Researcher: The starting design is a 93-residue minibinder: SNNEISDEDFYEIVNKLRQLSEDELDEFAEELYEKYGLSEEDLEDLKELLKIHAKYINDPNFVLLVITVLRDSDDFKESIKYGKEEVKEFLSR

Its target is a DUF3168 domain-containing protein from Microbacteriaceae: MSTIELLIPADVEVASLDHVSLHLPDHGFPNVTKAKGTLGTKLPKKNPKPPEFGRLFSTGGPPRDLVTDSPTLVVEGYAEQEQRARDLCALMVAIIEAAGRSGMLGTEIVYRARATSLPGNLPHPQVPSHFRFTAMISVDLRRKTA

Predicted complex (target, then binder):
Amino acid sequence: MSTIELLIPADVEVASLDHVSLHLPDHGFPNVTKAKGTLGTKLPKKNPKPPEFGRLFSTGGPPRDLVTDSPTLVVEGYAEQEQRARDLCALMVAIIEAAGRSGMLGTEIVYRARATSLPGNLPHPQVPSHFRFTAMISVDLRRKTA
Amino acid sequence: SNNEISDEDFYEIVNKLRQLSEDELDEFAEELYEKYGLSEEDLEDLKELLKIHAKYINDPNFVLLVITVLRDSDDFKESIKYGKEEVKEFLSR
Repeated sequence: MSTIELLIPADVEVASLDHVSLHLPDHGFPNVTKAKGTLGTKLPKKNPKPPEFGRLFSTGGPPRDLVTDSPTLVVEGYAEQEQRARDLCALMVAIIEAAGRSGMLGTEIVYRARATSLPGNLPHPQVPSHFRFTAMISVDLRRKTA
Repeated sequence: SNNEISDEDFYEIVNKLRQLSEDELDEFAEELYEKYGLSEEDLEDLKELLKIHAKYINDPNFVLLVITVLRDSDDFKESIKYGKEEVKEFLSR
């Protein structure tokens, strides 16, 4: 049998969005979900923006070994109240770090997830109606066979 | 139009910033100057920002600031102006 086993990086953005969207409602943010358009890799397009929303995206990262990559995620919590934005960002971090302990991020196998920059206040200049907290997380994610 | 930062460019720039050594900074600045049609003044500002970046590359808060500046900006020229302001504030702390 002549087959080539391809090891393809898992999509850390999809895995993270699915996982965070599943868990945020249980922790006081029922309106920050993929389904409501309030959690994604881009800002919500509606104006005015939803009162609370999140954004996360990957910035890339090195491979760790033949079967594992170490992408970096940036996570952002937005809210009209500062404490809510801080709490949302912190919760997104906590949910992803918990996935690192449980071993699953969405449907992907994760070996480790650790914040490398804890939530900090950093306003978005084009979203003046909202506070924004940002954080950075290193994730060790298993490659998929194709 | 020449100044727009595509998602692909965003990832490439961030990855390059992560990997660049101090002696590669001016060459990278010249590449961006040509790619985005920058003015000579913008090129000099970019070179200064890259030198500061190299100095603070091991500070995760600074790295996150740079990423955020690039992601928030509509175009690359705006990212230089925004970056100057945010870096100045960062260094004042």

How does the binder sit?

Modeller: Every structure and binding effect here, however plausible, is computed rather than measured. The binder's helix 4 lays Val63, Leu64 and Ile67 across the target's strands, while its Asp72 forms salt bridges with target Arg55 and Arg132. Helix 1 lies against target Phe57 and Thr59, and helix 5 meets a target loop at Pro125.

Researcher: Briefly, what is the expected effect of the binder substitution R18F?

Modeller: It is expected to diminish binding. Arg18, in helix 1, hydrogen-bonds to target Thr59, including its backbone. Phenylalanine cannot do that and finds no lasting contact. A new hydrogen bond from binder Asp74 to target Gln126 apparently fails to compensate.

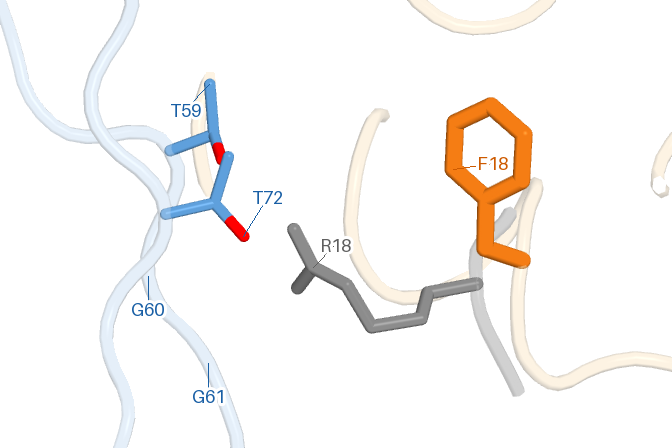
R18F near target Thr59, Gly60 and Gly61, with the old side chain gray, the new one orange and target residues blue. Throughout, dashed lines are the polar contacts of just the one model drawn; the text goes by what most predictions agree on, which may be fewer bonds.

Researcher: Do V63F, R71E and D74H cost us any binding?

Modeller: Yes, a large loss is predicted. In helix 4, Val63 rests on target Met136 and Arg71 on target Phe57, while the binder's loop residue Asp74 grazes target Gln126. Glutamate might seem suited to nearby target Lys42 and Arg55, but the variant has no reliable placement, and the blame cannot be assigned.

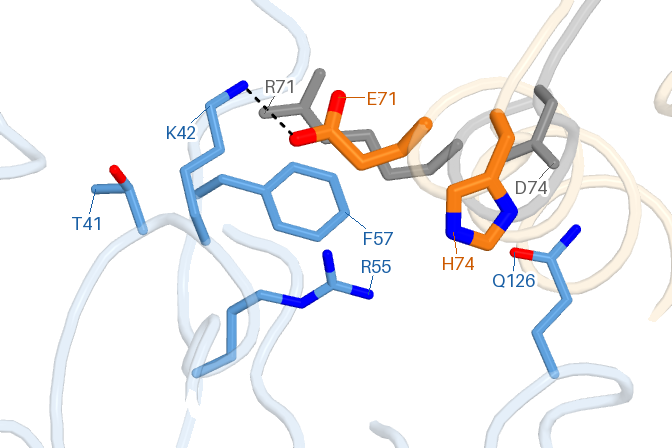
R71E and D74H with target Lys42, Arg55, Phe57 and Gln126.

Researcher: Does R71K alone tighten or loosen the modelled complex?

Modeller: It loosens it greatly, leaving no convincing docked arrangement. Lysine keeps the positive charge but lacks arginine's flat guanidinium group, which may matter against target Phe57 in this particular sequence.

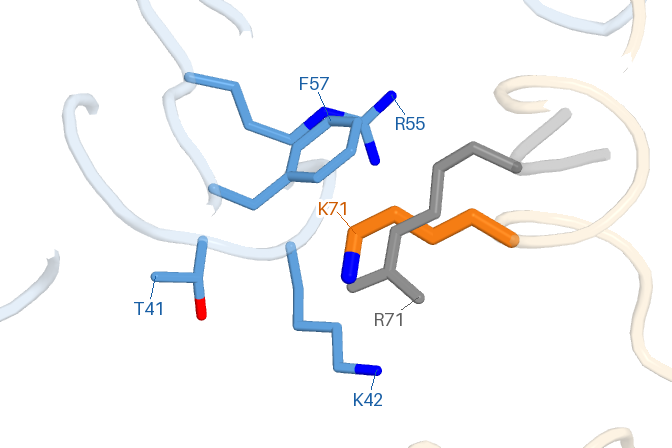
R71K with target Lys42, Arg55 and Phe57.

Researcher: Is the variant with Q19N, T68V and R71K going to bind worse?

Modeller: No, it is predicted to bind better, and becomes the incumbent, the design that later variants build on. Binder position 19, in helix 1, has no stable contact either way. Val68, in helix 4, meets target Leu122 as threonine did, and swapping a hydroxyl for a methyl plausibly suits that nonpolar neighbour. Binder Lys71 now lies against target Arg55 and Phe57. Since R71K alone fares badly, one or both companions seem to make the difference.

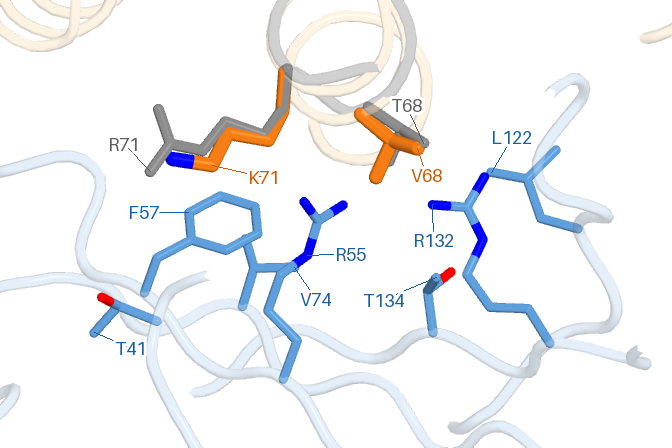
R71K and T68V with target Arg55, Phe57, Leu122 and Thr134.

Researcher: What effect should we expect from D7E, N61D and K71Y?

Modeller: Sharply diminished predicted binding, with no dependable pose. In the incumbent, Asp7 of helix 1 forms a salt bridge with target Lys42, and Asn61 of helix 4 hydrogen-bonds to target Ser117. Lengthening the first, charging the second or putting a bulky ring beside target Phe57 could each be responsible.

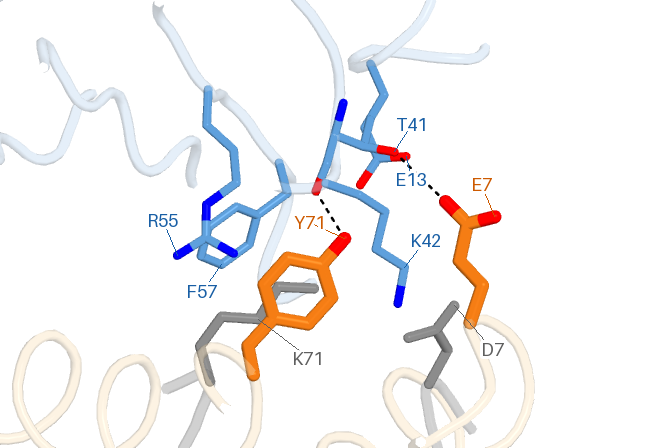
K71Y and D7E with target Glu13, Lys42, Arg55 and Phe57.

Researcher: Is there a binding cost to V63N, K71H and Y82F?

Modeller: Yes, a heavy one is predicted, and the binder's placement becomes uncertain. Asparagine brings a polar amide to target Met136, histidine offers target Phe57 a ring instead of a flexible chain, and binder Tyr82, on helix 5 against target Pro125, loses its hydroxyl. Any of these might contribute.

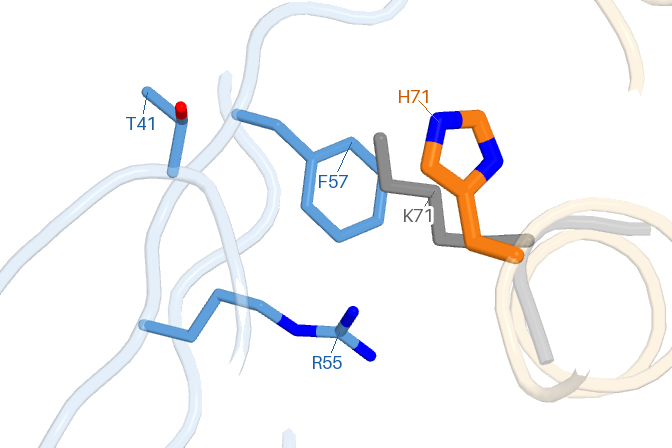
K71H with target Thr41, Arg55 and Phe57.

Researcher: In the model, does E85K tighten or loosen the complex?

Modeller: It tightens the modelled complex and joins the incumbent. Neither glutamate nor lysine at this helix 5 position holds a contact with the target, so the contacts do not explain the gain. The shift in the binder's charge may help indirectly.

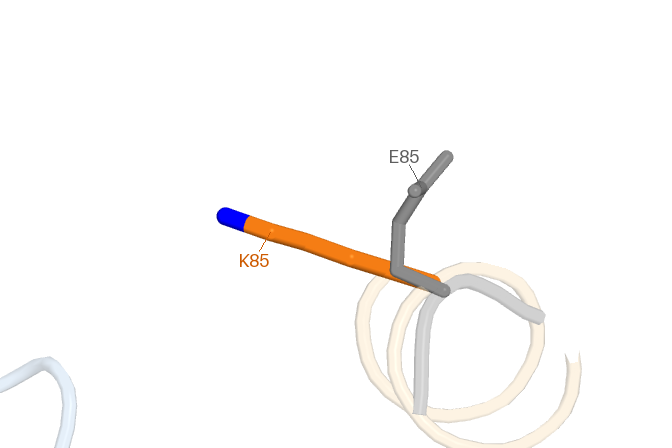
E85K, with no target residue near enough to draw.

Researcher: Will the F10T, L64I and Y82I variant bind worse?

Modeller: Yes, far worse in the prediction, with no trustworthy fit. Binder Phe10, in helix 1, covers target Phe57 and Thr59, and binder Leu64 nestles among target Val74, Thr134, Ala135 and Met136. Removing the rings at 10 and 82 while moving the branch point at 64 probably spoils the match in shape.

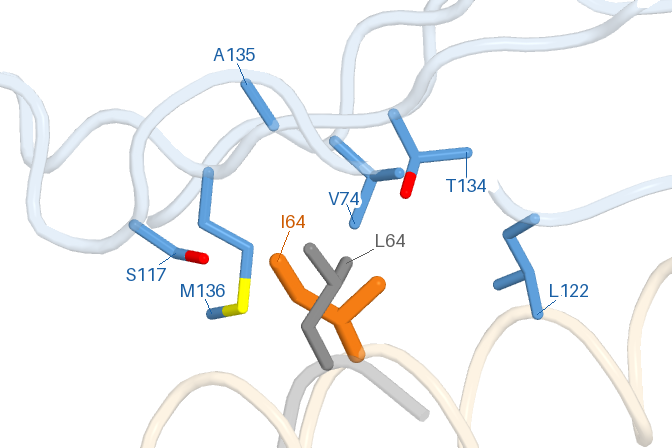
L64I with target Val74, Thr134, Ala135 and Met136.

Researcher: What is the expected effect of Y11Q, V68K and D72Q?

Modeller: Binding is expected to fall steeply, and no clear pose emerges. Binder Tyr11, in helix 1, hydrogen-bonds to target Glu13 and leans on target Thr59. The variant removes that ring, puts a charge beside target Leu122 and neutralizes the partner of target Arg55 and Arg132, all plausible liabilities.

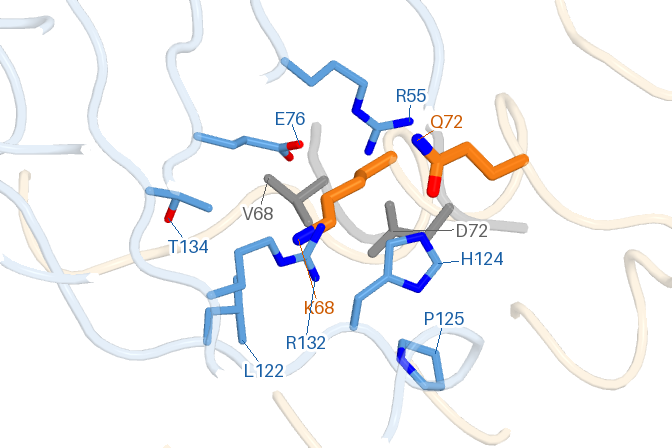
D72Q and V68K, overlaid on the earlier design's pose, with target Arg55, Leu122, His124 and Arg132.

Researcher: Do I67N, K71V and E86M cost us anything?

Modeller: Yes, much of the predicted binding goes, along with any well-defined placement. Binder Ile67 sits on target Phe57 and Thr59, so a polar asparagine there and a short valine at 71 may leave that patch poorly covered. Binder Glu86, in helix 5, only brushes target Leu122 beforehand.

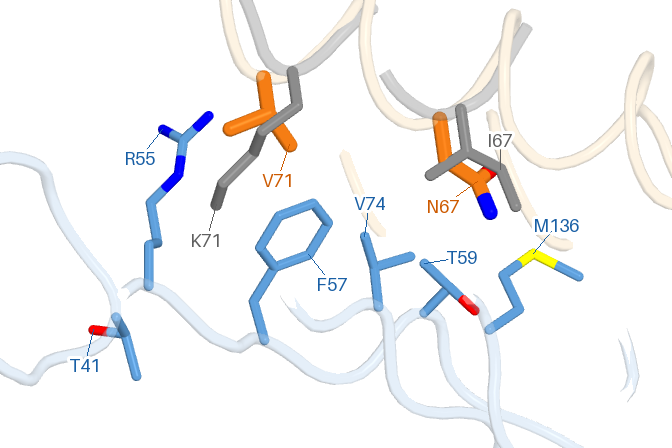
I67N and K71V with target Arg55, Phe57 and Thr59.

Researcher: Do D42E, K71R and E86R tighten or loosen the complex?

Modeller: Neither; modelled binding is about the same, so the incumbent stays. Binder position 42, in helix 3, remains out of contact. Binder Arg71 still meets target Phe57 but approaches the like charge of target Arg55. Binder Arg86 lies against target Leu122, and both it and binder Tyr82 hydrogen-bond to the backbone of target Pro123. Gains and repulsion may cancel.

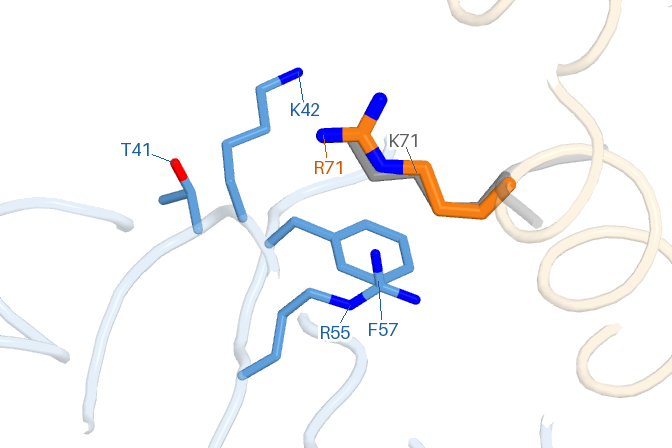
K71R with target Lys42, Arg55 and Phe57.

Researcher: Is the P60N, N61L and D72Y variant going to bind worse?

Modeller: Yes, it is predicted to be far worse, without a credible docking. Binder Pro60, in helix 4, only skims target Thr116, Ser117 and Met136. Leucine cannot keep asparagine's side-chain hydrogen bond to target Ser117, nor tyrosine the aspartate's salt bridges, so lost polar pairing is a likely cause.

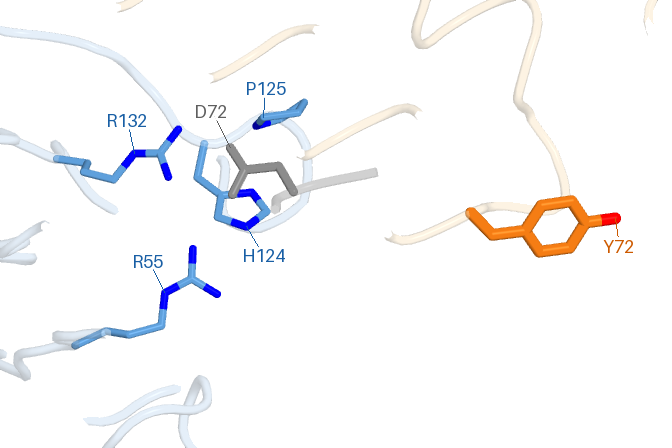
D72Y, overlaid on the earlier design's pose, with target Arg55, His124, Pro125 and Arg132.

Researcher: What should D7E, N61L and V68G do to binding?

Modeller: They are expected to diminish it greatly, and the pose is unresolved. Glycine leaves no side chain to meet target Leu122 and may destabilize helix 4. The partners of target Lys42 and Ser117 change too, so glycine cannot be singled out.

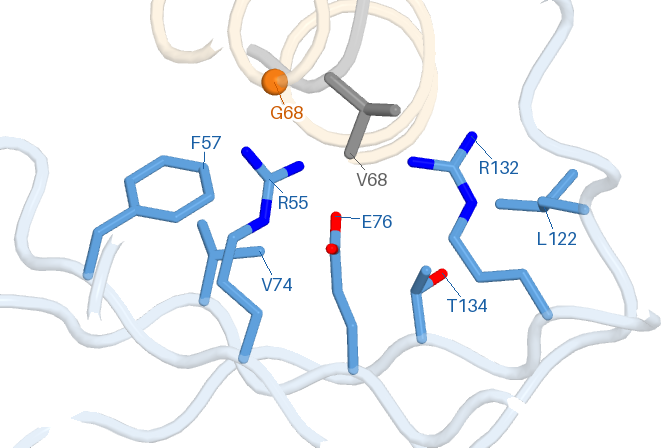
V68G with target Val74, Leu122 and Thr134.

Researcher: Do we lose any binding with N15S, S73A and D75V?

Modeller: No, predicted binding improves, and this becomes the incumbent. Binder positions 15, in helix 1, and 75, in a loop, make no lasting contact before or after, while Ala73 in that loop now grazes target Gln126. Elsewhere, binder Leu64 gains contact with target Ser117, Val68 with target Thr134 and Asp72 with target Pro125. Together the substitutions may help helix 4 settle.

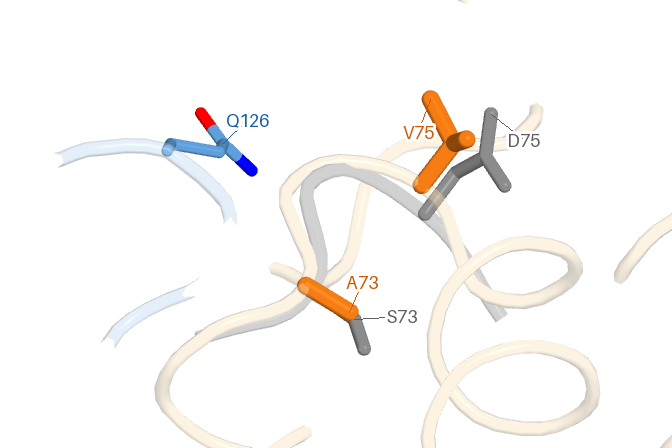
S73A and D75V with target Gln126.

Researcher: Is the modelled complex tighter or looser with N19Q, F76M and E86Q?

Modeller: It is predicted to be much looser. The incumbent's Glu86 rests against target Leu122, and glutamine gives that up. Binder positions 19 and 76 hold no target contact either way, so the contacts explain little of so large a drop. Phe76, in helix 5, might support the binder's own fold.

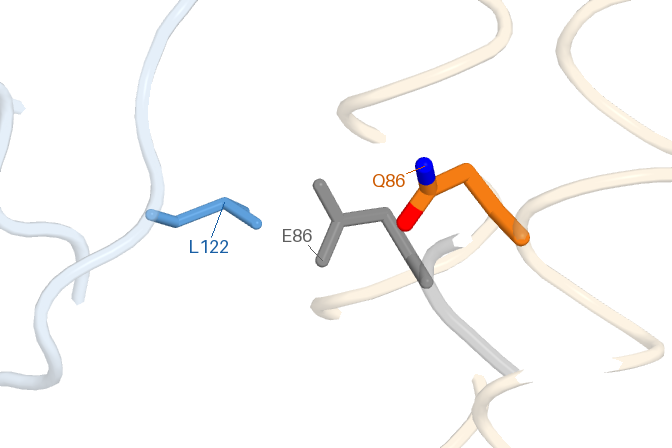
E86Q with target Leu122.

Researcher: Will the P60I, D72N and Y82F variant bind worse?

Modeller: Yes, far worse by prediction, with no settled placement. Asparagine keeps roughly the shape of binder Asp72 but not its charge, and phenylalanine lacks the hydroxyl of binder Tyr82, which now hydrogen-bonds to target Gln126. Either loss could matter, as could replacing the rigid proline.

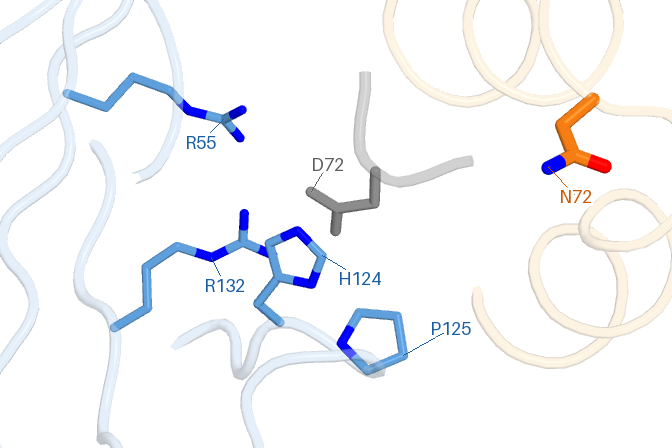
D72N, overlaid on the earlier design's pose, with target Arg55, His124, Pro125 and Arg132.

Researcher: What is the expected effect of L65Q?

Modeller: It is expected to diminish binding severely, leaving no reliable complex. Leu65, in helix 4, lies against target Leu122. This lone substitution suggests that the position needs a nonpolar side chain, whether for that contact or for the binder's own packing.

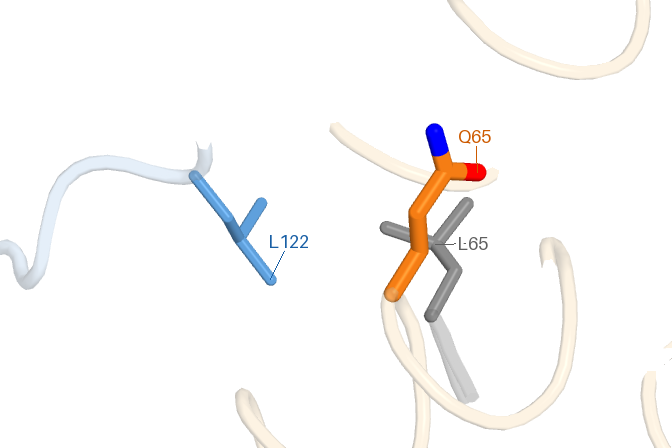
L65Q with target Leu122.

Researcher: Which design comes out best?

Modeller: The one carrying N15S, Q19N, T68V, R71K, S73A, D75V and E85K. It is predicted to bind far better than the start, with a confidently modelled interface. Its sequence is: SNNEISDEDFYEIVSKLRNLSEDELDEFAEELYEKYGLSEEDLEDLKELLKIHAKYINDPNFVLLVIVVLKDADVFKESIKYGKKEVKEFLSR

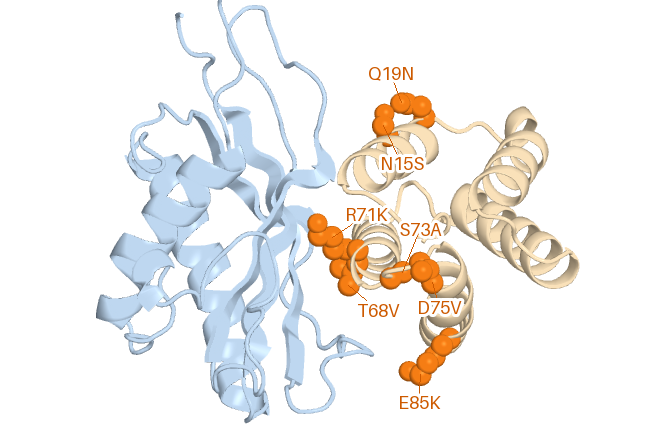
The final complex, with the target pale blue, the binder pale orange and side chains that differ from the start as orange spheres.

Researcher: So what does this target want from a binder?

Modeller: The predictions favor a nonpolar face on binder helix 4: Val63, Leu64 and Ile67 over the target's strands, and Leu65 and Val68 against target Leu122. They favor aspartate at binder 72, paired with target Arg55 and Arg132, and lysine or arginine at binder 71 beside target Phe57, depending on the surrounding sequence. Around these, binder Phe10, Tyr11 and Tyr82 supply rings, and binder Arg18 and Asn61 supply hydrogen bonds.

They disfavor polar groups on that nonpolar face, neutralizing Asp72 and losing Arg18's hydrogen bonding, though most of this evidence comes from combined substitutions. The predicted gains come from variants that keep the central chemistry, with conservative substitutions there or changes outside the main contacts.